# Shaping a minibinder for a Eubacteriales transcriptional regulator

The surface this binder covers is a largely nonpolar patch of helices and loops, bordered by charged and polar side chains. It belongs to a predicted transcriptional regulator from Eubacteriales, and the sequence shown may be one domain of that protein.

Target sequence: MLYTERIKALRSDHDLNQTQVARAIHVAQTTYSDYEKGKVRIPVECLIQLAKFYDVDMNYITGVSDTLQPFPHA

The binder has 74 residues and meets the patch with two helices.

Starting design: SEQERAIARIKERIIRIGREFDRRSERWLIENYARAARRGGGPDPAELRRHDDAFWAELERLQRQLAREIAAAQ

Predicted complex (target, then binder):
């Protein structure tokens, strides 16, 4: 699964709009929209912030794994 | 079935490889920001872009490896 599909699904599952998610990771709404569409590749730093925000690990948010695991802390 | 168990083992191995890769990437980002702060600034954009490019290249390799191994097990 593409990360763009995964982050869109995560946002939808949490009943959030793009403005709310963009605010949480400190980017403009239009920038976040471009990440979801795949128009601009998300910086890894921002993807890590999203993973922490949703409490999912990077394998899940990147689409490498369909197994939900929490973001590791420490 | 044996086929299902083989696929599960492949997925589990790829998940472990992905976690190790993610830890290295996050550690590199933390260290890079710390080095830049000691120099009185932010991280070098070119270094960040190279790191991001490497991250996504490795992700693509992992996804291709998973697809190949699943196909071979079927």
């Amino acid at each position: 699964m593409l990360y763009t599909e995964r982050i869109k699904a995560l946002r939808s599952d949490h009943d959030l709009n793009q403005t709310q998610v963009a605010r949480a990771i400190h980017v403009a709404q239009t920038t976040y929209s471009d990440y979801e569409k795949g128009k601009v590749r998300i910086p890894v730093e921002c993807l890590i912030q999203l993973a922490k925000f949703y409490d999912v690990d990077m394998n899940y948010i990147t689409g490498v794994s369909d197994t939900l695991q929490p973001f590791p802390h420490a | 079935s044996e086929q299902e168990r083989a696929i599960a083992r492949i997925k589990e191995r790829i998940i472990r490889i992905g976690r190790e890769f993610d830890r290295r990437s996050e550690r590199w980002l933390i260290e890079n920001y710390a080095r830049a702060a000691r120099r009185g600034g932010g991280p070098d954009p070119a270094e960040l872009r190279r790191h991001d490019d490497a991250f996504w290249a490795e992700l693509e390799r992992l996804q291709r490896q998973l697809a190949r191994e699943i196909a071979a097990a079927q």

All structures here are modelled, and each change's effect is inferred from the computed interface rather than measured. Every variant is made from and compared with the current lead, the best design so far, which is initially the starting design.

## 1. R19V, D22P, E26D, Y33M

On binder helix 1, R19 and E26 form salt bridges with target D57 and K52, D22 rests against target M58, and Y33 hydrogen-bonds to target E45. What follows from replacing all four?

Predicted binding is reduced. The pose shifts and gains contacts, including P22 against target I48, M58 and F71. D26 keeps the bridge but approaches the like-charged target E45, while the bonds from positions 19 and 33 disappear. These costs may outweigh the gains.

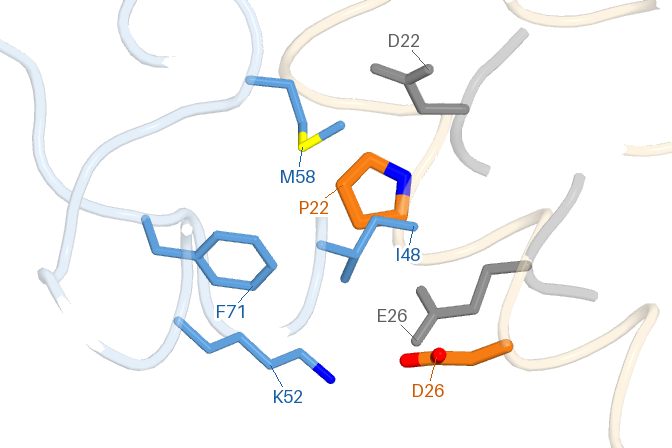
D22P and E26D near target I48, K52, M58 and F71, with the old binder overlaid on the new pose; old side chains are gray, new ones orange and target residues blue. Here and below, any dashes link polar atoms that lie close in one sampled model; the text counts only contacts that most of the models share.

## 2. E26K

Binder E26 pairs with target K52 and touches target F71. What does reversing its charge do?

The replacement is predicted to diminish binding. K26 sits near target K52, probably turning attraction into repulsion, and binder R19 also loses its bridge to target D57.

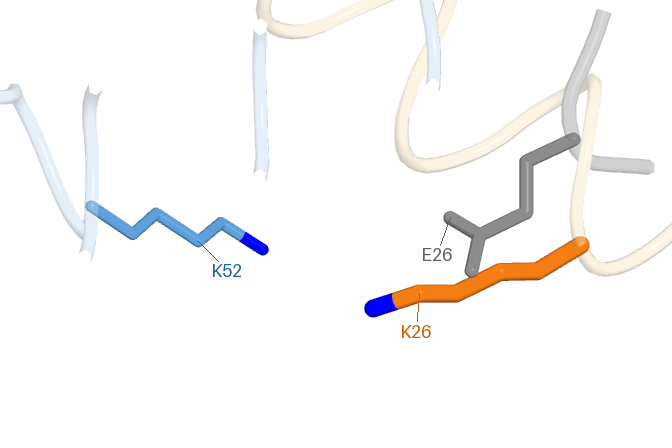
E26K beside target K52, with the old binder overlaid on the new pose.

## 3. I14T, E26L, D52I, D53S

On helix 2, binder D52 hydrogen-bonds to the backbone of target V44, and D53 pairs with target R41. What if both change along with E26 and I14, which grazes target V64?

The calculation strongly disfavors this variant and finds no reliable placement for it. Removing three interacting carboxylates is a plausible cause, though their effects cannot be separated here.

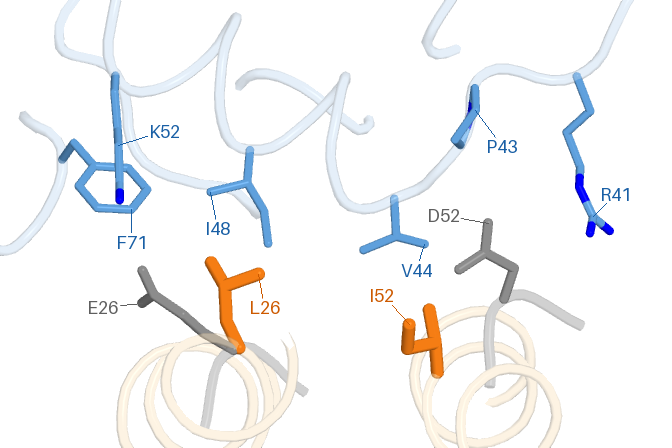
E26L and D52I, superimposed on the earlier pose, near target R41, V44, K52 and F71.

## 4. E26M

How does flexible, uncharged methionine fare where binder E26 meets target K52 and F71?

Predicted binding falls sharply, and the binder's position becomes uncertain. Methionine could lie against an aromatic ring but cannot form a salt bridge, which suggests that the charge matters.

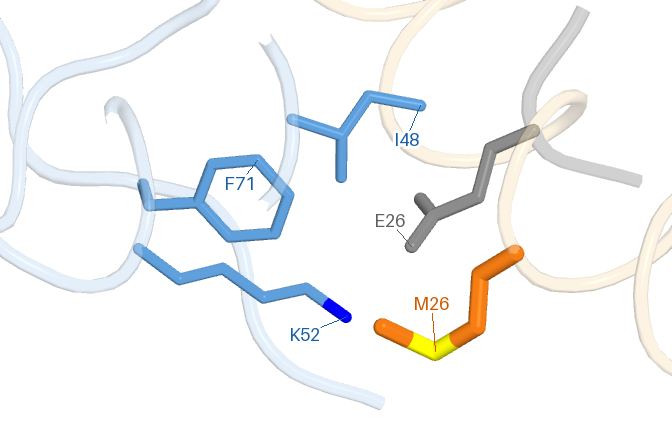
E26M, superimposed on the earlier pose, near target I48, K52 and F71.

## 5. R19A, D22G, D52L, L66A

Binder R19, D22 and D52 contact target D57, M58 and V44, respectively, while L66 brushes target V64. What comes of three smaller residues and a leucine at 52?

Together they are predicted to destabilize the complex greatly, leaving no dependable model of the contacts. Lost polar bonds may contribute, as may glycine's tendency to loosen a helix.

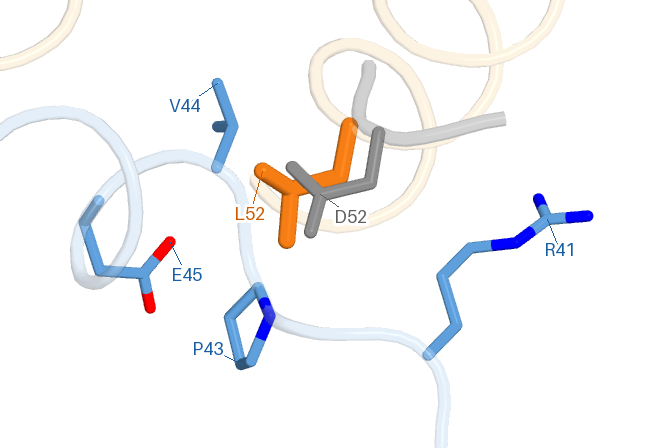
D52L among target R41, P43, V44 and E45.

## 6. G18L, Y33H, D52T, F55W

Binder G18 lies just against target N59, and F55 covers target V44, M58 and T62. What if both grow while the hydrogen-bonding Y33 and D52 are replaced?

Predicted binding is much reduced, with no trustworthy pose. Crowding and lost hydrogen bonds are both possible explanations.

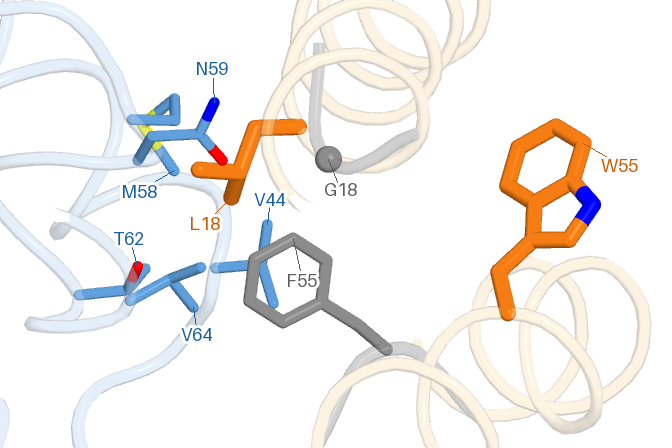
G18L and F55W, superimposed on the earlier pose, near target V44, M58, N59 and T62.

## 7. D52L

Binder D52 touches target V44 and bonds to its backbone. What does leucine do here on its own?

It is heavily disfavored by the calculation, which cannot place the binder with confidence. Leucine is branched much like aspartate, but its side chain cannot accept a hydrogen bond, so the missing bond is the likely cost.

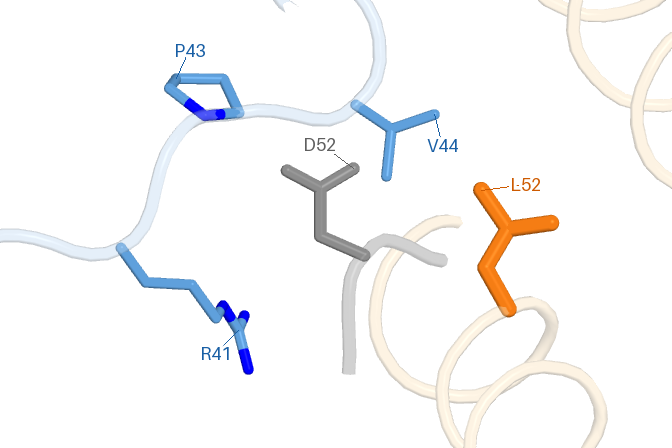
D52L, superimposed on the earlier pose, near target R41, P43 and V44.

## 8. I15V, E26D, D52H, L66H

Binder I15 touches target S65 and has a backbone hydrogen bond with target N59. How does shortening I15 and E26 combine with histidines at 52 and 66, beside target V44 and V64?

The combination is predicted to diminish binding severely, and no clear arrangement emerges. The previous variant makes the loss of D52 a suspect, although histidine is not tested alone.

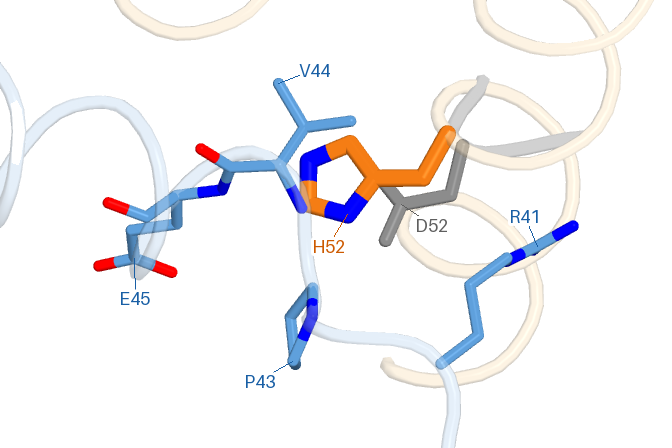
D52H, superimposed on the earlier pose, near target R41, P43, V44 and E45.

## 9. W56S

Binder W56, on helix 2, nestles among target Y3, R41, I42 and L47. What happens with serine in its place?

Predicted binding drops steeply, and the docking is unresolved. A small polar side chain probably leaves bare the surface that the rings cover.

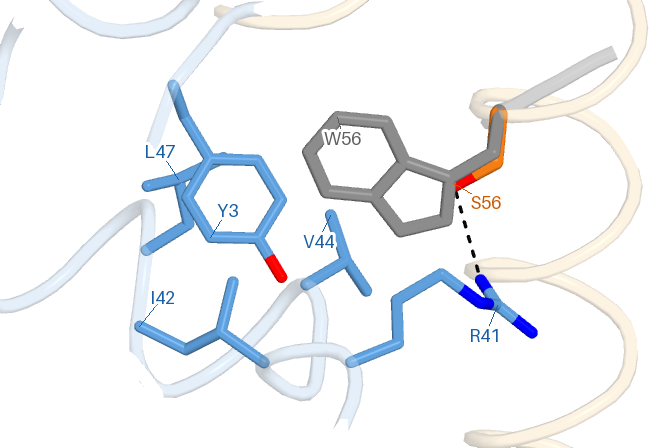
W56S among target Y3, R41, I42, V44 and L47.

## 10. I15E

Binder I15 lies beside target N59 and S65. How does a negative charge fare there?

The calculation disfavors it. E15 keeps the backbone hydrogen bond but loses the contact with target S65, and binder R19 no longer bridges to target D57. The added acid may disturb that charge pair.

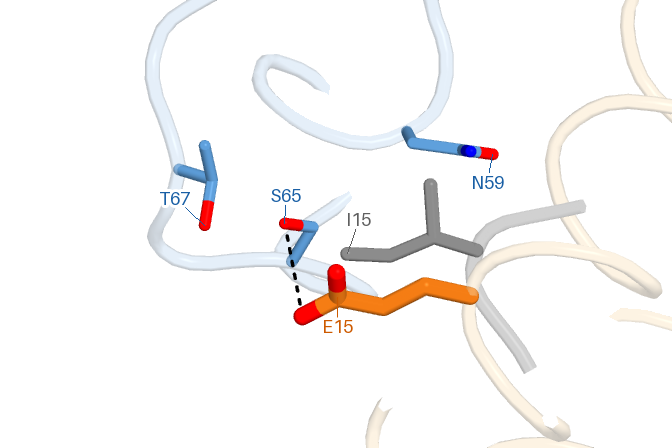
I15E near target N59, S65 and T67.

## 11. G18L

Binder G18, on helix 1, makes only glancing contact with target N59. What does adding a leucine side chain do by itself?

It is predicted to destabilize the complex markedly, and no credible pose remains. Leucine usually suits helices better than glycine does, so a likely explanation is lack of room against the target.

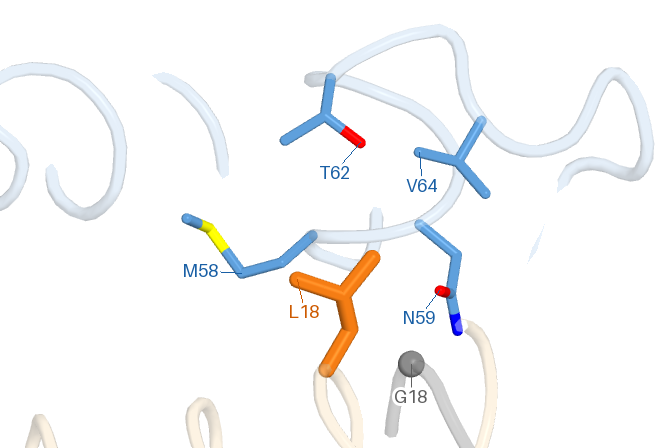
G18L near target M58, N59, T62 and V64.

## 12. G18Q, R19T, L29M, W56M

Binder L29 skims target V44 and I48. What if it changes together with G18, the salt-bridging R19 and the aromatic W56?

Predicted binding is greatly reduced, and the new contacts cannot be established. Added bulk at 18 and the missing rings at 56 echo earlier single replacements, so either could contribute.

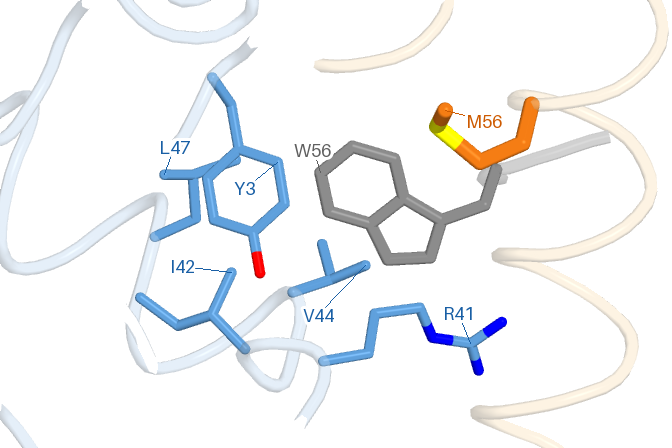
W56M, superimposed on the earlier pose, among target Y3, R41, I42 and L47.

## 13. D53A

Binder D53 forms a salt bridge with target R41. What is the effect of trimming it to alanine?

This variant is strongly disfavored by the calculation and has no settled pose. Since alanine fits helices well, the lost charge pair is the probable reason. The starting design remains the current lead.

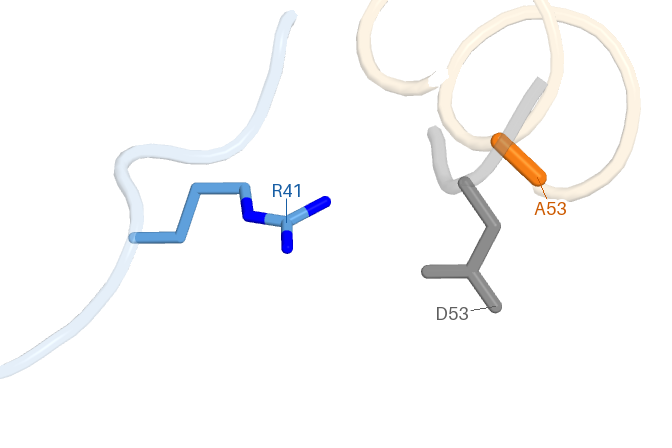
D53A beside target R41.

## 14. I15N

What if binder I15, next to target N59 and S65, becomes a neutral, polar asparagine?

The replacement is predicted to boost binding substantially, and this variant becomes the current lead. N15 keeps the backbone hydrogen bond with target N59 and adds another bond to that residue. Its amide seems to suit this polar edge, offering hydrogen bonding without glutamate's charge.

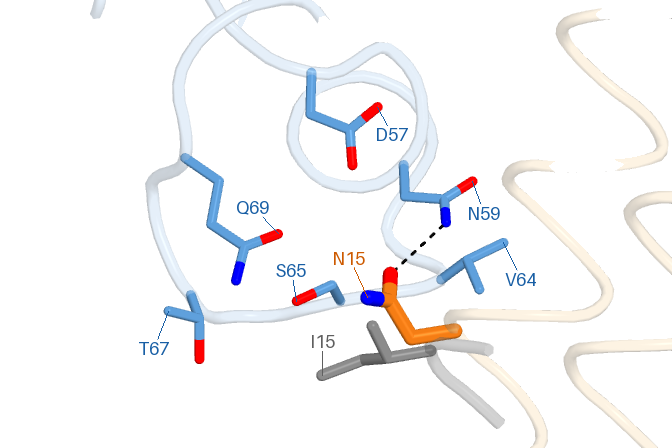
I15N near target D57, N59, S65 and T67.

## 15. R19D, R49E, W56F, L66R

In the current lead, R19 engages target D57, Q69 and P72, while R49 has no consistent partner. Binder W56 contacts target Y3, R41 and L47, and L66 just reaches target V64. How do these four replacements fare?

Predicted binding is improved, and all four join I15N in the current lead. D19 hydrogen-bonds to target N59, despite lying near the like-charged target D57, and E49 grazes target R41. F56 fits against target Y3, R41, I42 and V44. Binder R66 and Q63 gain hydrogen bonds to the target backbone at V64 and M1, respectively. New polar bonds with a ring retained at 56 may explain the gain, but no single replacement can be credited.

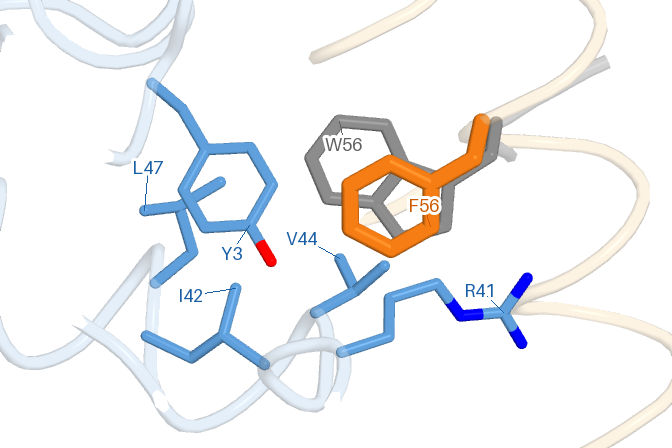
W56F among target Y3, R41, I42, V44 and L47.

## 16. E26W, D52L, F56L, Q63M

Binder E26 now meets target I48 and K52, and Q63 bonds to the backbone of target M1 and T62. What if both turn nonpolar while D52 and F56, beside target V44, become leucine?

The set is predicted to diminish binding drastically, leaving the pose in doubt. D52L, costly alone in the starting design, may be responsible in part, alongside the other lost polar bonds.

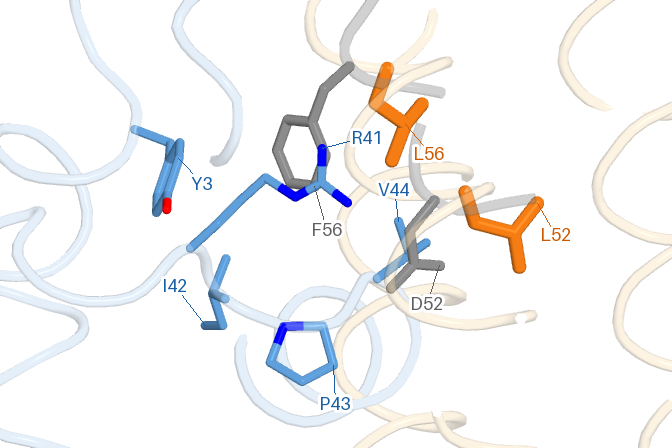
F56L and D52L, superimposed on the earlier pose, near target Y3, R41, I42 and V44.

## 17. S25A

Binder S25, on helix 1, lightly touches target V44. What does removing its hydroxyl do?

Predicted binding is far lower. A25 brushes target I48 instead, and binder E26 loses its contact with that residue. These small shifts do not readily explain so large an effect.

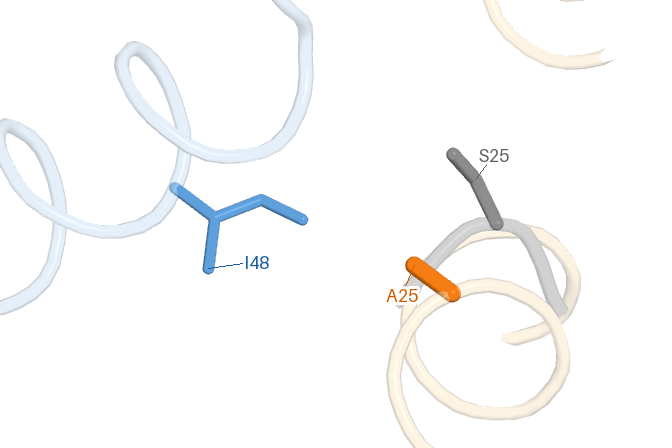
S25A beside target I48, with the old binder overlaid on the new pose.

## 18. E26R, L29Y, F55A, L59D

Binder E26 pairs with target K52, L29 leans on target V44 and E45, and F55 and L59 both meet target T62. What results from changing their charges and sizes?

The variant is predicted to destabilize the complex severely, with no convincing placement. Repulsion at 26 and lost nonpolar contact at 55 and 59 are plausible causes, though none is isolated.

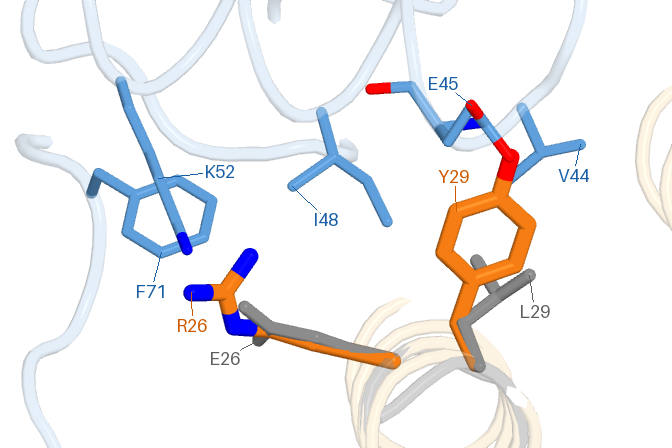
E26R and L29Y, superimposed on the earlier pose, near target V44, E45, I48 and K52.

## What this target wants from a binder

The best design overall carries I15N, R19D, R49E, W56F and L66R. Its interface is modelled with confidence, and its predicted binding is much improved over the start.

Final design: SEQERAIARIKERINRIGDEFDRRSERWLIENYARAARRGGGPDPAELERHDDAFFAELERLQRQRAREIAAAQ

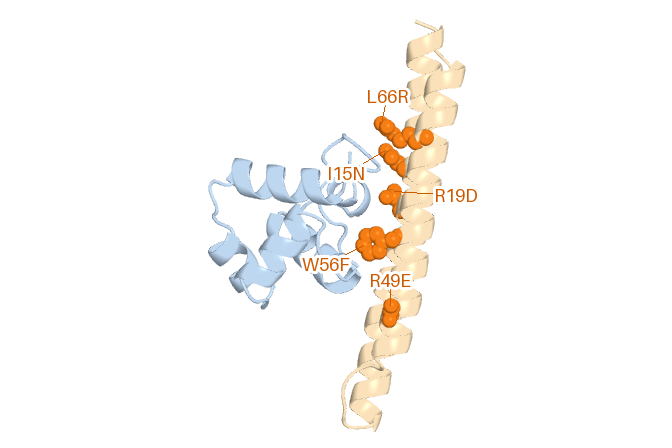
The final complex, with the target pale blue, the binder pale orange and side chains that differ from the start as orange spheres.

The predictions favor a nonpolar center, with an aromatic ring at binder position 56 against target Y3, R41 and I42. Binder F55 and L59 together cover target V44, M58 and T62, though neither is tested alone. Around this center, single replacements support three acidic side chains: E26 for target K52, D52 for the backbone of target V44, and D53 for target R41.

Near target N59, the calculation prefers asparagine at binder position 15, although only its backbone hydrogen bond persists in the final model, where D19 also bonds to that target residue. Binder D19, E49, F56 and R66 are supported only as a group.

The predictions argue against removing the acids at 26, 52 or 53, shrinking 56 to serine, or placing glutamate at 15. They also favor keeping G18 and S25, where leucine and alanine, respectively, are costly even though the original residues make little contact with the target.